# Substitutions in a minibinder against a Cytospora CipC-like protein

The target is the CipC-like antibiotic response protein from Cytospora.

Target sequence: MVFGFGESKDARDQVYDGQPHEGHTSHELIGSAAGFEAVRLWEKKQREEGKPVEHSTAKELIAAAAGFEVDKLIETKGLDFVDREKAKHQAKRQAEELYNQQYGEREQFHPDHEGPREFQGY

Starting minibinder: SKSERKKLIKRLRKHADRAIQSMIEDADKYIRALKRQLEASEDISEEDADRVVKNVREDMDSNIDFKREQFEEAIDELEKAAQ

Backbone model:
């Protein structure tokens, strides 16, 4: 299951700002949070560098970033009980879906295009 | 038993190796895609592209190294407890 921007933002805030516990944390929650964060950080970097990016390249970048973000999150929050591979799969799917929702109708990613409002305030 | 603790330590080492390798694989995929992005760009010099790649690689390597250190510390503690 893949969340929209509002739900994945809520997942991100719950996981990153909270203290996740085994009884309240699933690979889907961790994956959705990491996927949101990976796209957010990737997009922030692209806007600072000012370069357009083909969709296929952008998707490869955010998928790898999402996988790496899961690893960072598991280690920094002590989430070894979470299935790492399932969380990574979820994160990569979540990142791709968020990217497609925001930019899929465009010819390519362009740093001048408006980003999701959910990425503001971090 | 001592034999069971040694088997547990061996399984933890394998788990640690898999986790670190998974991080390395994702980092390598990111770097390869980043290089393709920068090579396709007409507006970036080779020097600037190399600097961007180097900075991103260093950041990802730092995270991987931190995790390696955490695994080494955990394994060392288990080995001391098993003695």
């Amino acid at each position: 299951m893949v969340f929209g921007f509002g739900e994945s933002k809520d997942a991100r805030d719950q996981v990153y700002d909270g203290q996740p516990h085994e009884g309240h944390t699933s690979h889907e929650l961790i994956g959705s949070a990491a996927g949101f964060e990976a796209v957010r950080l990737w997009e922030k970097k692209q806007r600072e560098e000012g370069k357009p990016v083909e969709h296929s390249t952008a998707k490869e970048l955010i998928a790898a970033a999402a996988g790496f973000e899961v690893d960072k999150l598991i280690e920094t929050k002590g989430l070894d009980f979470v299935d790492r591979e399932k969380a990574k799969h979820q994160a990569k799917r979540q990142a791709e879906e968020l990217y497609n929702q925001q930019y899929g109708e465009r010819e390519q990613f362009h740093p001048d295009h408006e980003g999701p409002r959910e990425f503001q305030g971090y | 038993s001592k034999s069971e603790r040694k088997k547990l330590i061996k399984r933890l080492r394998k788990h640690a190796d898999r986790a670190i390798q998974s991080m390395i694989e994702d980092a390598d995929k990111y770097i390869r895609a980043l290089k393709r992005q920068l090579e396709a760009s007409e507006d970036i010099s080779e020097e600037d592209a190399d600097r961007v790649v180097k900075n991103v690689r260093e950041d990802m390597d730092s995270n991987i190294d931190f995790k390696r250190e955490q695994f080494e510390e955990a394994i060392d503690e288990l080995e001391k407890a098993a003695q």

All structures here are computed, and the effect of each substitution is inferred from those predictions rather than measured.

Trial 1. The binder takes phenylalanine in place of Asp26 and histidine in place of Gln37, both in its first helix. Asp26 forms salt bridges with target Lys88 and Lys92 and lies against Gly67 and Phe68, near the like-charged Asp71. Gln37 hydrogen-bonds to target Gln46 and touches Val53 and Thr57. Predicted binding is greatly reduced, and the starting design remains the parent. The variant has no reliable placement, so the loss of charge pairing is only a plausible cause.

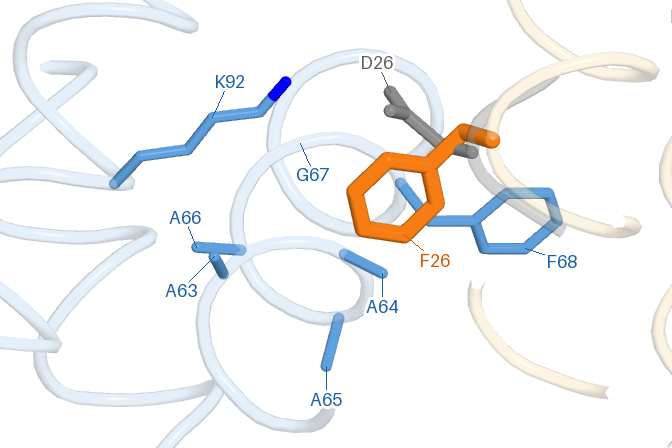
Phenylalanine (orange) in place of binder Asp26 (gray), overlaid on the parent's pose, with target residues including Gly67, Phe68 and Lys92 in blue. Throughout, dashed lines are the polar contacts of just the one model drawn; only those that persist from model to model count as bonds in the text.

Trial 2. Phenylalanine goes in place of Met60, a second-helix residue that rests against target Phe68. The variant ranks far higher and becomes the parent. Phe60 keeps the same partner, probably fitting the aromatic ring better than flexible methionine does. Elsewhere, binder Ala19 meets target Arg84, and binder Asp43 and Lys67 gain salt bridges to target Lys51 and Asp80, respectively. Binder Asp26 and Gln37 lose touch with target Phe68 and Val53.

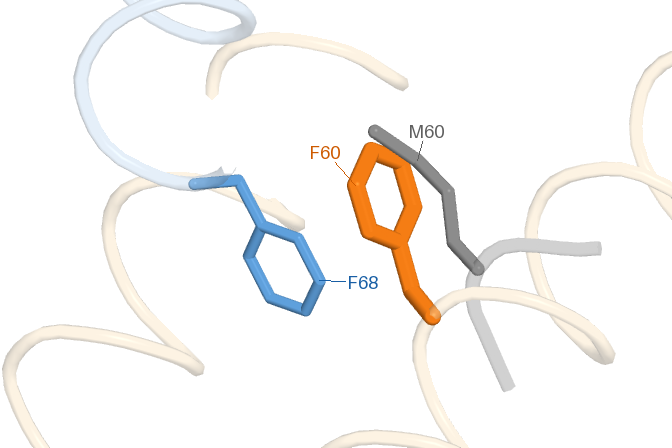
Phenylalanine in place of binder Met60, with target Phe68.

Trial 3. Glutamine stands in place of Lys29, which sits near the similarly charged target Lys92, and methionine in place of Ile44, a loop residue without a consistent target contact. Predicted binding is improved, and both are kept. Gln29 hydrogen-bonds to the backbone of target Glu60 and touches Ala64. Met44 only grazes target Lys51, to which binder Ser41 gains a hydrogen bond. Relief of charge repulsion may contribute, though neither substitution is tested alone.

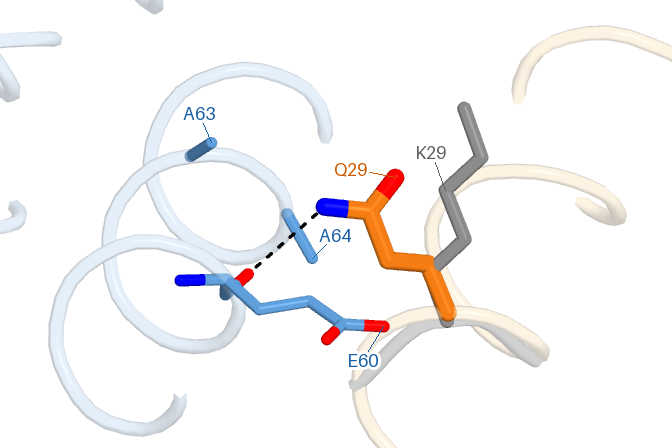
Glutamine in place of binder Lys29, with target Glu60, Ala63 and Ala64.

Trial 4. The first helix receives asparagine in place of Arg18, which brushes target Glu85. Predicted binding is essentially unchanged, so the parent stays. Asn18 finds no lasting partner, and a backbone hydrogen bond between binder Ser22 and target Lys88 disappears. Neither lost contact seems to matter much.

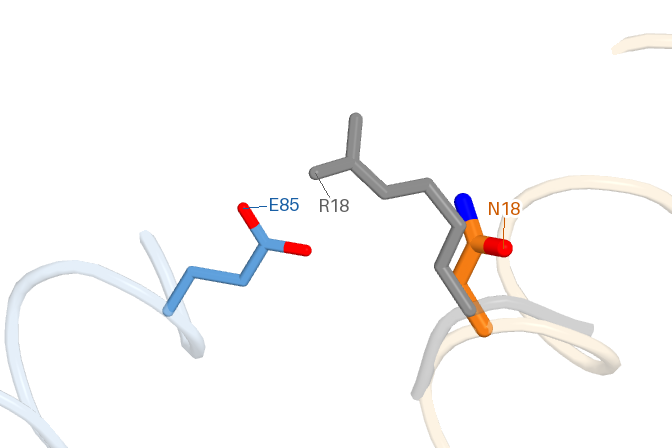
Asparagine in place of binder Arg18, with target Glu85.

Trial 5. This variant has tyrosine in place of Ala19, valine in place of Asp26, histidine in place of Arg36 and valine in place of Asp43. Ala19 touches target Arg84, Asp26 pairs with target Lys88 and Lys92, Arg36 pairs with target Glu60, and Asp43 skims target Lys51. It is expected to be a much weaker binder and is dropped. No dependable complex emerges. Removing charged partners and adding bulk at position 19 could each be responsible.

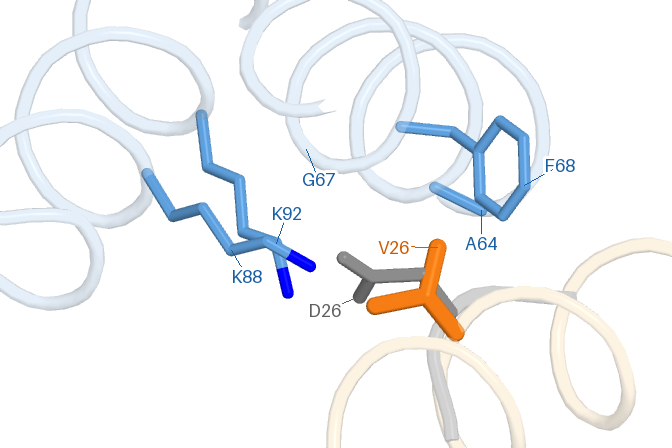
Valine in place of binder Asp26, overlaid on the parent's pose, with target Ala64, Gly67, Phe68, Lys88 and Lys92.

Trial 6. The substitutions are asparagine in place of Ala19, proline in place of Leu34, histidine in place of Gln70 and isoleucine in place of Phe71. Ala19 lies against target Arg84, while the others make glancing contact with target Leu61, Glu75 and Arg84, respectively. The design ranks far lower, and the parent stands. Its binding mode is uncertain. Proline inside the first helix is a reasonable suspect because it interrupts backbone hydrogen bonding.

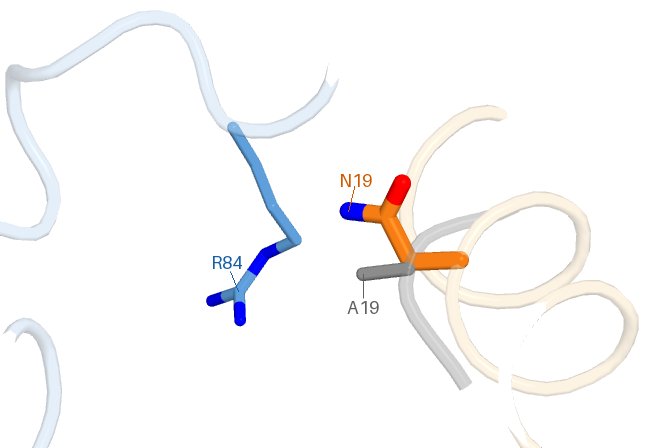
Asparagine in place of binder Ala19, overlaid on the parent's pose, with target Arg84.

Trial 7. Lysine is tried in place of Arg18, at the fringe of target Glu85. The variant ranks about level with the parent and is not adopted. Lys18 preserves the charge but has no persistent target contact. Together with the asparagine result, this suggests that position 18 contributes little.

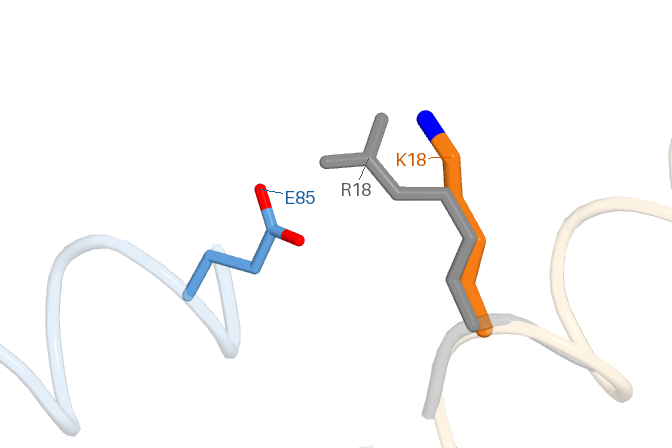
Lysine in place of binder Arg18, with target Glu85.

Trial 8. The loop takes glutamine in place of Ser41, which hydrogen-bonds to target Lys51. The second helix takes arginine in place of Lys67, which pairs with target Asp80 but lies near the positive Arg84. Predicted binding is stronger, making this the parent. Gln41 rests against target Lys51, while Arg67 keeps the salt bridge, reaches target Glu75 and no longer shows the unfavorable approach to Arg84. A better fit at either site could explain the gain, which comes despite losing the backbone hydrogen bond between binder Ser22 and target Lys88.

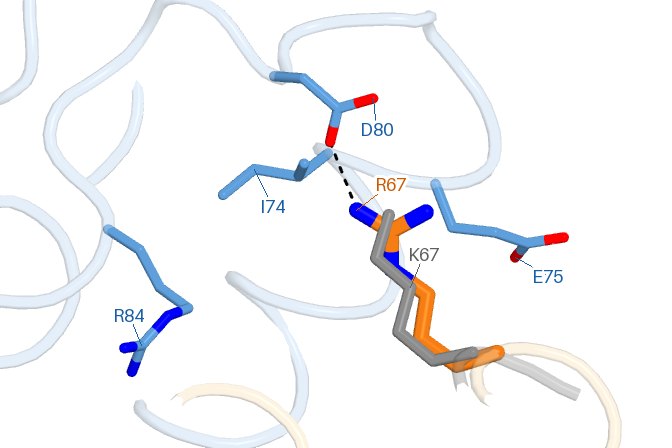
Arginine in place of binder Lys67, with target Ile74, Glu75, Asp80 and Arg84.

Trial 9. Alanine goes in place of Ser22, whose hydrogen bond reaches target Lys88, and tyrosine in place of Asp26, the salt-bridge partner of target Lys88 and Lys92. Predicted binding is much weaker, and neither is kept. The binder shifts, with Tyr26 spreading over target Ala64, Gly67, Phe68 and both lysines, and Ala22 scarcely reaching target Asp71 and Lys88. Binder Ala19, Met23 and Gln29 also lose contacts. Broad aromatic contact apparently cannot make up for the polar interactions removed.

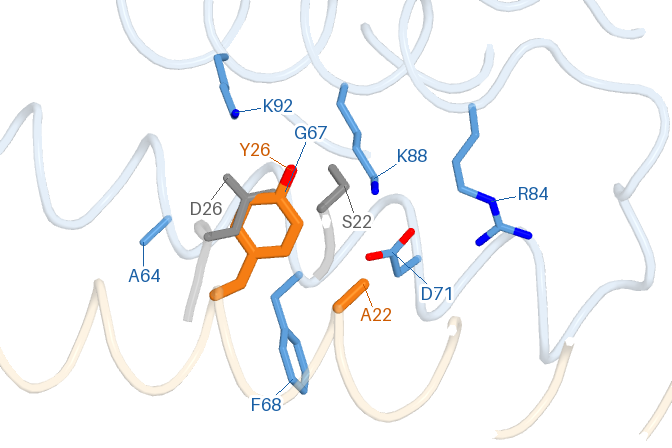
Tyrosine in place of binder Asp26 and alanine in place of Ser22, with target residues including Phe68, Asp71, Lys88 and Lys92.

Trial 10. The binder carries phenylalanine in place of Ala27, which lightly touches target Phe68, and glutamate in place of Arg36, which pairs with target Glu60. It ranks far below the parent and is discarded. In a shifted pose, Phe27 still only brushes target Phe68, Glu36 has no stable partner, and binder Asp26, Gln29 and Tyr30 each lose some packing. Crowding by the new ring or repulsion from target Glu60 may be displacing the helix.

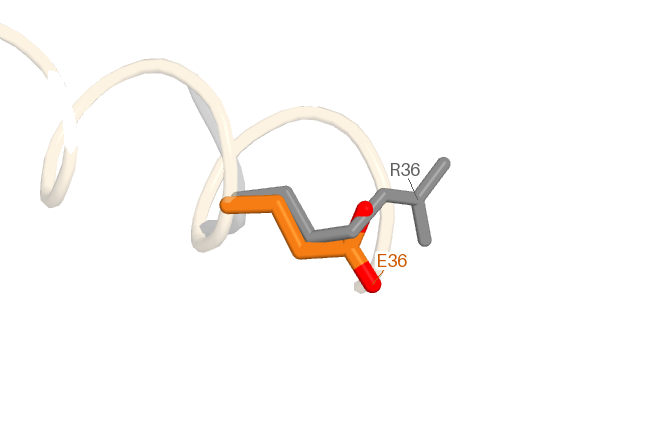
Glutamate in place of binder Arg36, with the parent overlaid on the new pose and no target residue near enough to draw.

Trial 11. Glutamate is put in place of Asp26, and proline in place of Ala33. Asp26 bridges target Lys88 and Lys92, and Ala33 sits against target Glu60 and Leu61. Predicted binding is sharply reduced, leaving the parent as it is. The new contacts cannot be assigned with confidence. Proline may distort the helix, or glutamate may be too long despite preserving the charge.

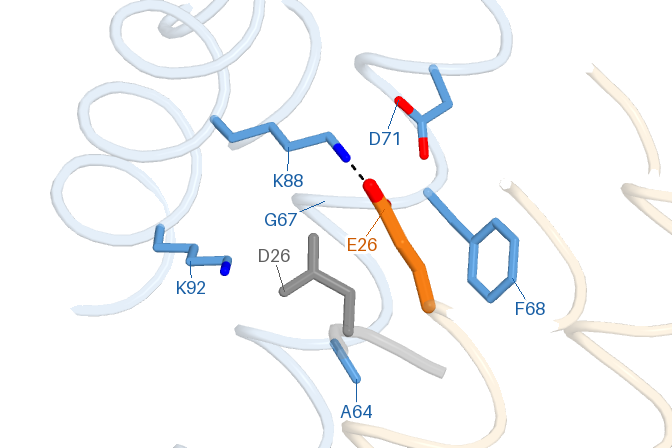
Glutamate in place of binder Asp26, with target residues including Asp71, Lys88 and Lys92.

Trial 12. The first helix has tyrosine in place of Gln29 and methionine in place of Arg36. Gln29 touches target Ala64 and hydrogen-bonds to the backbone of target Glu60, whose side chain pairs with Arg36. A much weaker binder is expected, so the parent is retained. Tyr29 still meets target Ala64, Met36 makes no regular contact, and binder Phe66 leaves target Glu75. The cost may come from tyrosine's bulk or from giving up both polar links to Glu60.

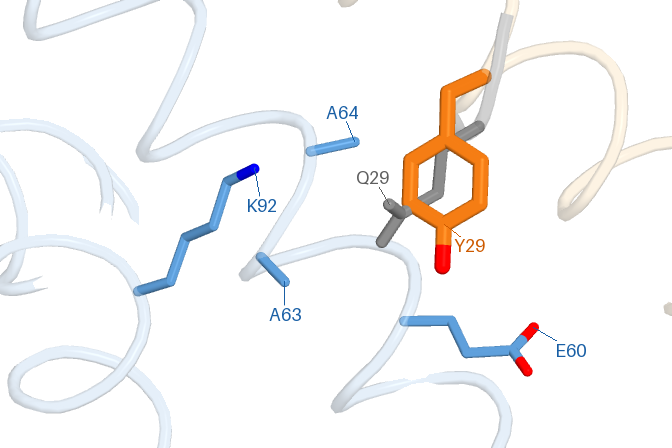
Tyrosine in place of binder Gln29, with target Glu60, Ala63, Ala64 and Lys92.

Trial 13. Valine goes in place of both Ala19 and Ala33, lysine in place of Arg67, and glutamate in place of Gln70. Ala19 touches target Arg84, and Ala33 touches target Glu60 and Leu61. Arg67 and Gln70 both meet target Glu75, with Arg67 also bridging to target Asp80. Predicted binding is improved, and the whole set passes into the parent. The binder repositions: Val19 adds target Asp71, Val33 keeps the same neighbors, and Glu70 meets target Thr76. Lys67 hydrogen-bonds to the backbone of target Asp71, Lys72 and Ile74, at a helix end where exposed carbonyls would suit a positive charge. Binder Leu8 reaches target Leu79, and binder Leu12 and His15 reach target Phe81. These gains plausibly outweigh losses that include the salt bridge to target Lys92 and the hydrogen bond to the Glu60 backbone, but no single substitution can be credited.

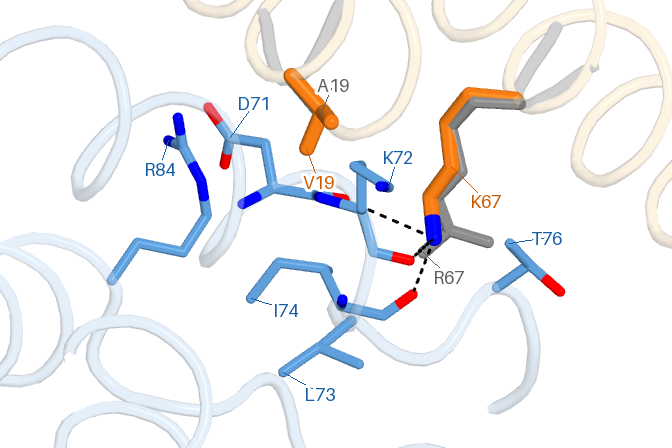
Lysine in place of binder Arg67 and valine in place of Ala19, with the parent overlaid on the new pose, beside target Asp71, Lys72, Leu73, Ile74, Thr76 and Arg84.

Trial 14. The variant has glutamate in place of Arg18 and serine in place of Asp43, residues in marginal contact with target Arg84 and Lys51, respectively. Its rank hardly moves, and the parent stays. Glu18 remains at the edge of target Arg84, while Ser43 hydrogen-bonds to target Lys51. A bond from a loop may add little when water can serve the same groups.

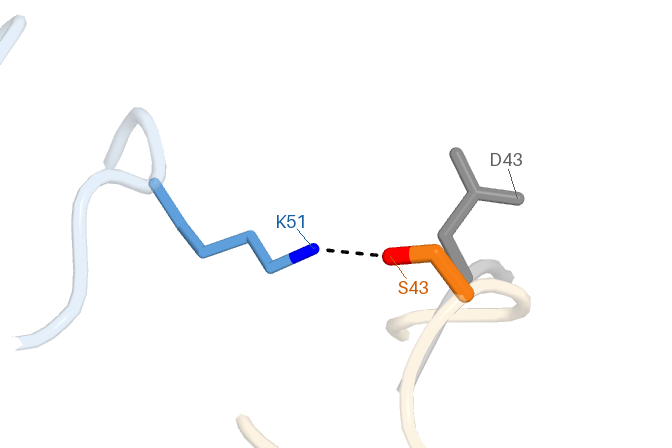
Serine in place of binder Asp43, with target Lys51.

Trial 15. Leucine stands in place of Tyr30, which nestles among target Trp42, Leu61, Ala64 and Ala65, and serine in place of Ile64, which lies against target Phe68. Predicted binding is far weaker, and both are dropped. No trustworthy pose is found. Each substitution shrinks a side chain facing hydrophobic target surface, so lost packing at either site is a likely cause.

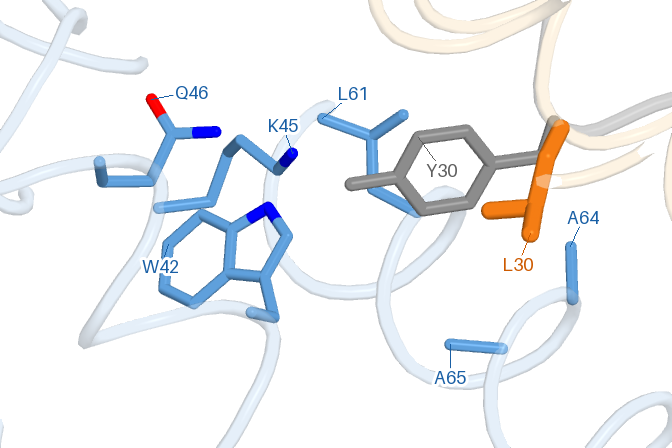
Leucine in place of binder Tyr30, with target residues including Trp42, Leu61, Ala64 and Ala65.

Trial 16. The first helix takes lysine in place of Leu8, which touches target Leu79, and leucine in place of His15, which touches target Phe81. Predicted binding is about the same, and neither is carried forward. Both new residues keep those partners, suggesting a tolerant patch where even lysine's hydrocarbon stem can serve. Binder Leu12 and Glu70 lose target Phe81 and Thr76, and binder Arg18 approaches the like-charged target Arg84, without evident net cost.

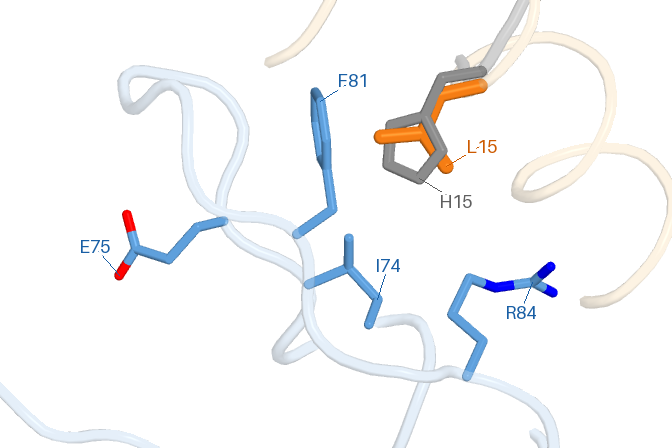
Leucine in place of binder His15, with target Ile74, Glu75, Phe81 and Arg84.

Trial 17. Isoleucine goes in place of both Gln37 and Gln41, which contact target Thr57 and Lys51, respectively. The design ranks much lower and is set aside. Without a reliable complex, the contacts offer no explanation. Branched, nonpolar side chains may suit this partly polar edge less well than flexible glutamines.

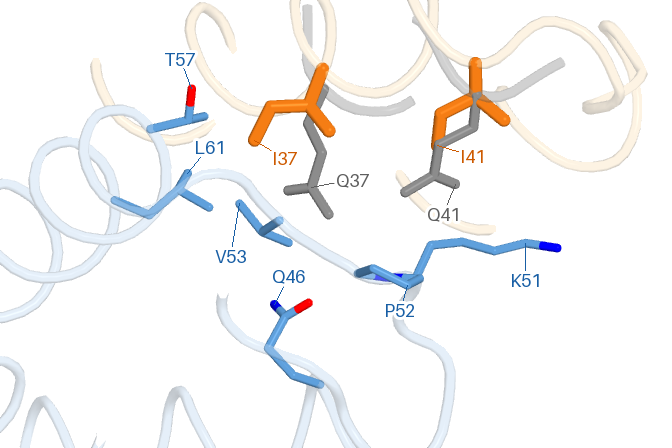
Isoleucine in place of binder Gln37 and Gln41, with target residues including Gln46, Lys51, Val53 and Thr57.

Trial 18. The sole substitution is isoleucine in place of Tyr30, the ring that contacts target Trp42, Leu61, Ala64 and Ala65. Predicted binding is greatly reduced, and the parent keeps its tyrosine. The variant cannot be placed with confidence, but here the loss traces to one position. Hydrophobicity alone seems insufficient, and the patch probably needs the reach and flat face of the ring.

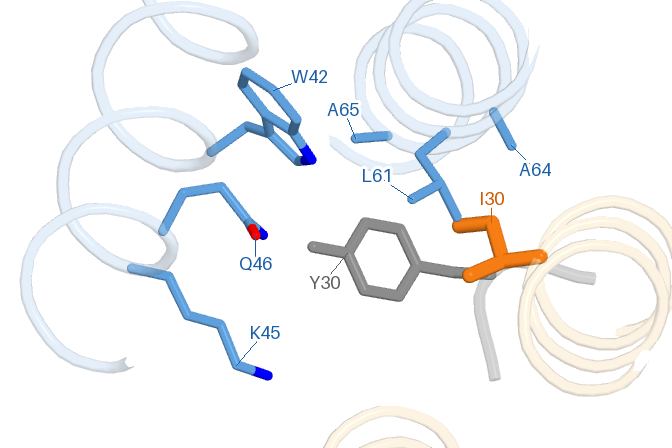
Isoleucine in place of binder Tyr30, with target residues including Trp42, Leu61, Ala64 and Ala65.

Trial 19. Leucine is used in place of both Gln29, which touches target Ala64, and Arg36, which pairs with target Glu60. Predicted binding is roughly unchanged, so the parent stands. Leu29 maintains the contact with target Ala64, while Leu36 has no consistent partner. The salt bridge therefore looks dispensable in this design, unless Leu29 compensates for it.

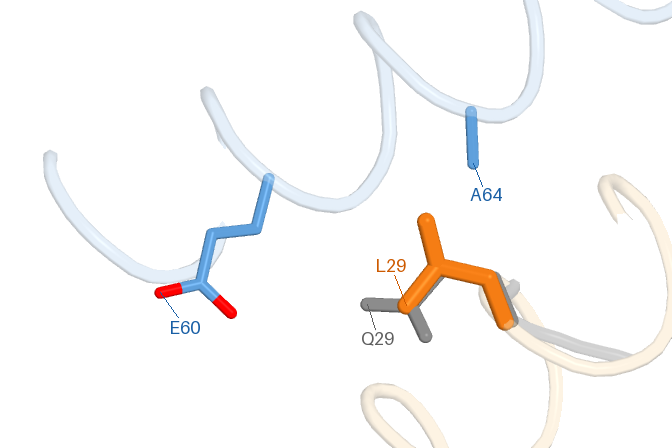
Leucine in place of binder Gln29, with target Glu60 and Ala64.

The best design overall comes from trial 13. It ranks far above the start and has a confidently predicted interface. It differs from the start by Val19, Gln29, Val33, Gln41, Met44, Phe60 and Glu70, with position 67 back at its original lysine.

Final sequence: SKSERKKLIKRLRKHADRVIQSMIEDADQYIRVLKRQLEAQEDMSEEDADRVVKNVREDFDSNIDFKREEFEEAIDELEKAAQ

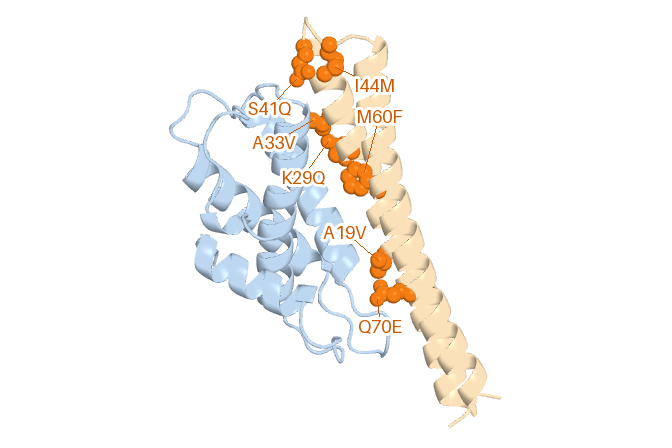
The final complex, with the target in pale blue, the binder in pale orange and side chains that differ from the start as orange spheres.

The predictions favor a binder built around two aromatic contacts: Tyr30 against target Trp42, Leu61, Ala64 and Ala65, and Phe60 against target Phe68. Single substitutions support both, with tyrosine far ahead of isoleucine and phenylalanine far ahead of methionine. Binder Met23, Ala27, Asn63 and Ile64 help surround target Phe68.

The other preferences rest mostly on combined substitutions and are less certain. Higher-ranking designs keep the short, polar Ser22 and acidic Asp26 facing target Lys88, and every variant lacking Asp26 ranks far lower. They also have compact alanine or valine at binder positions 19 and 33, neutral glutamine or leucine at 29, polar residues at 37 and 41, and a positive side chain at 67. Binder positions 8, 15, 18 and 43 appear to allow variation, and Arg36 can give way to leucine alongside Leu29.

The predictions argue against proline within the first helix, against new aromatic rings at binder positions 19, 26, 27 or 29, and against a negative charge facing target Glu60. Most clearly, they argue against trading the ring at position 30 or 60 for an aliphatic side chain.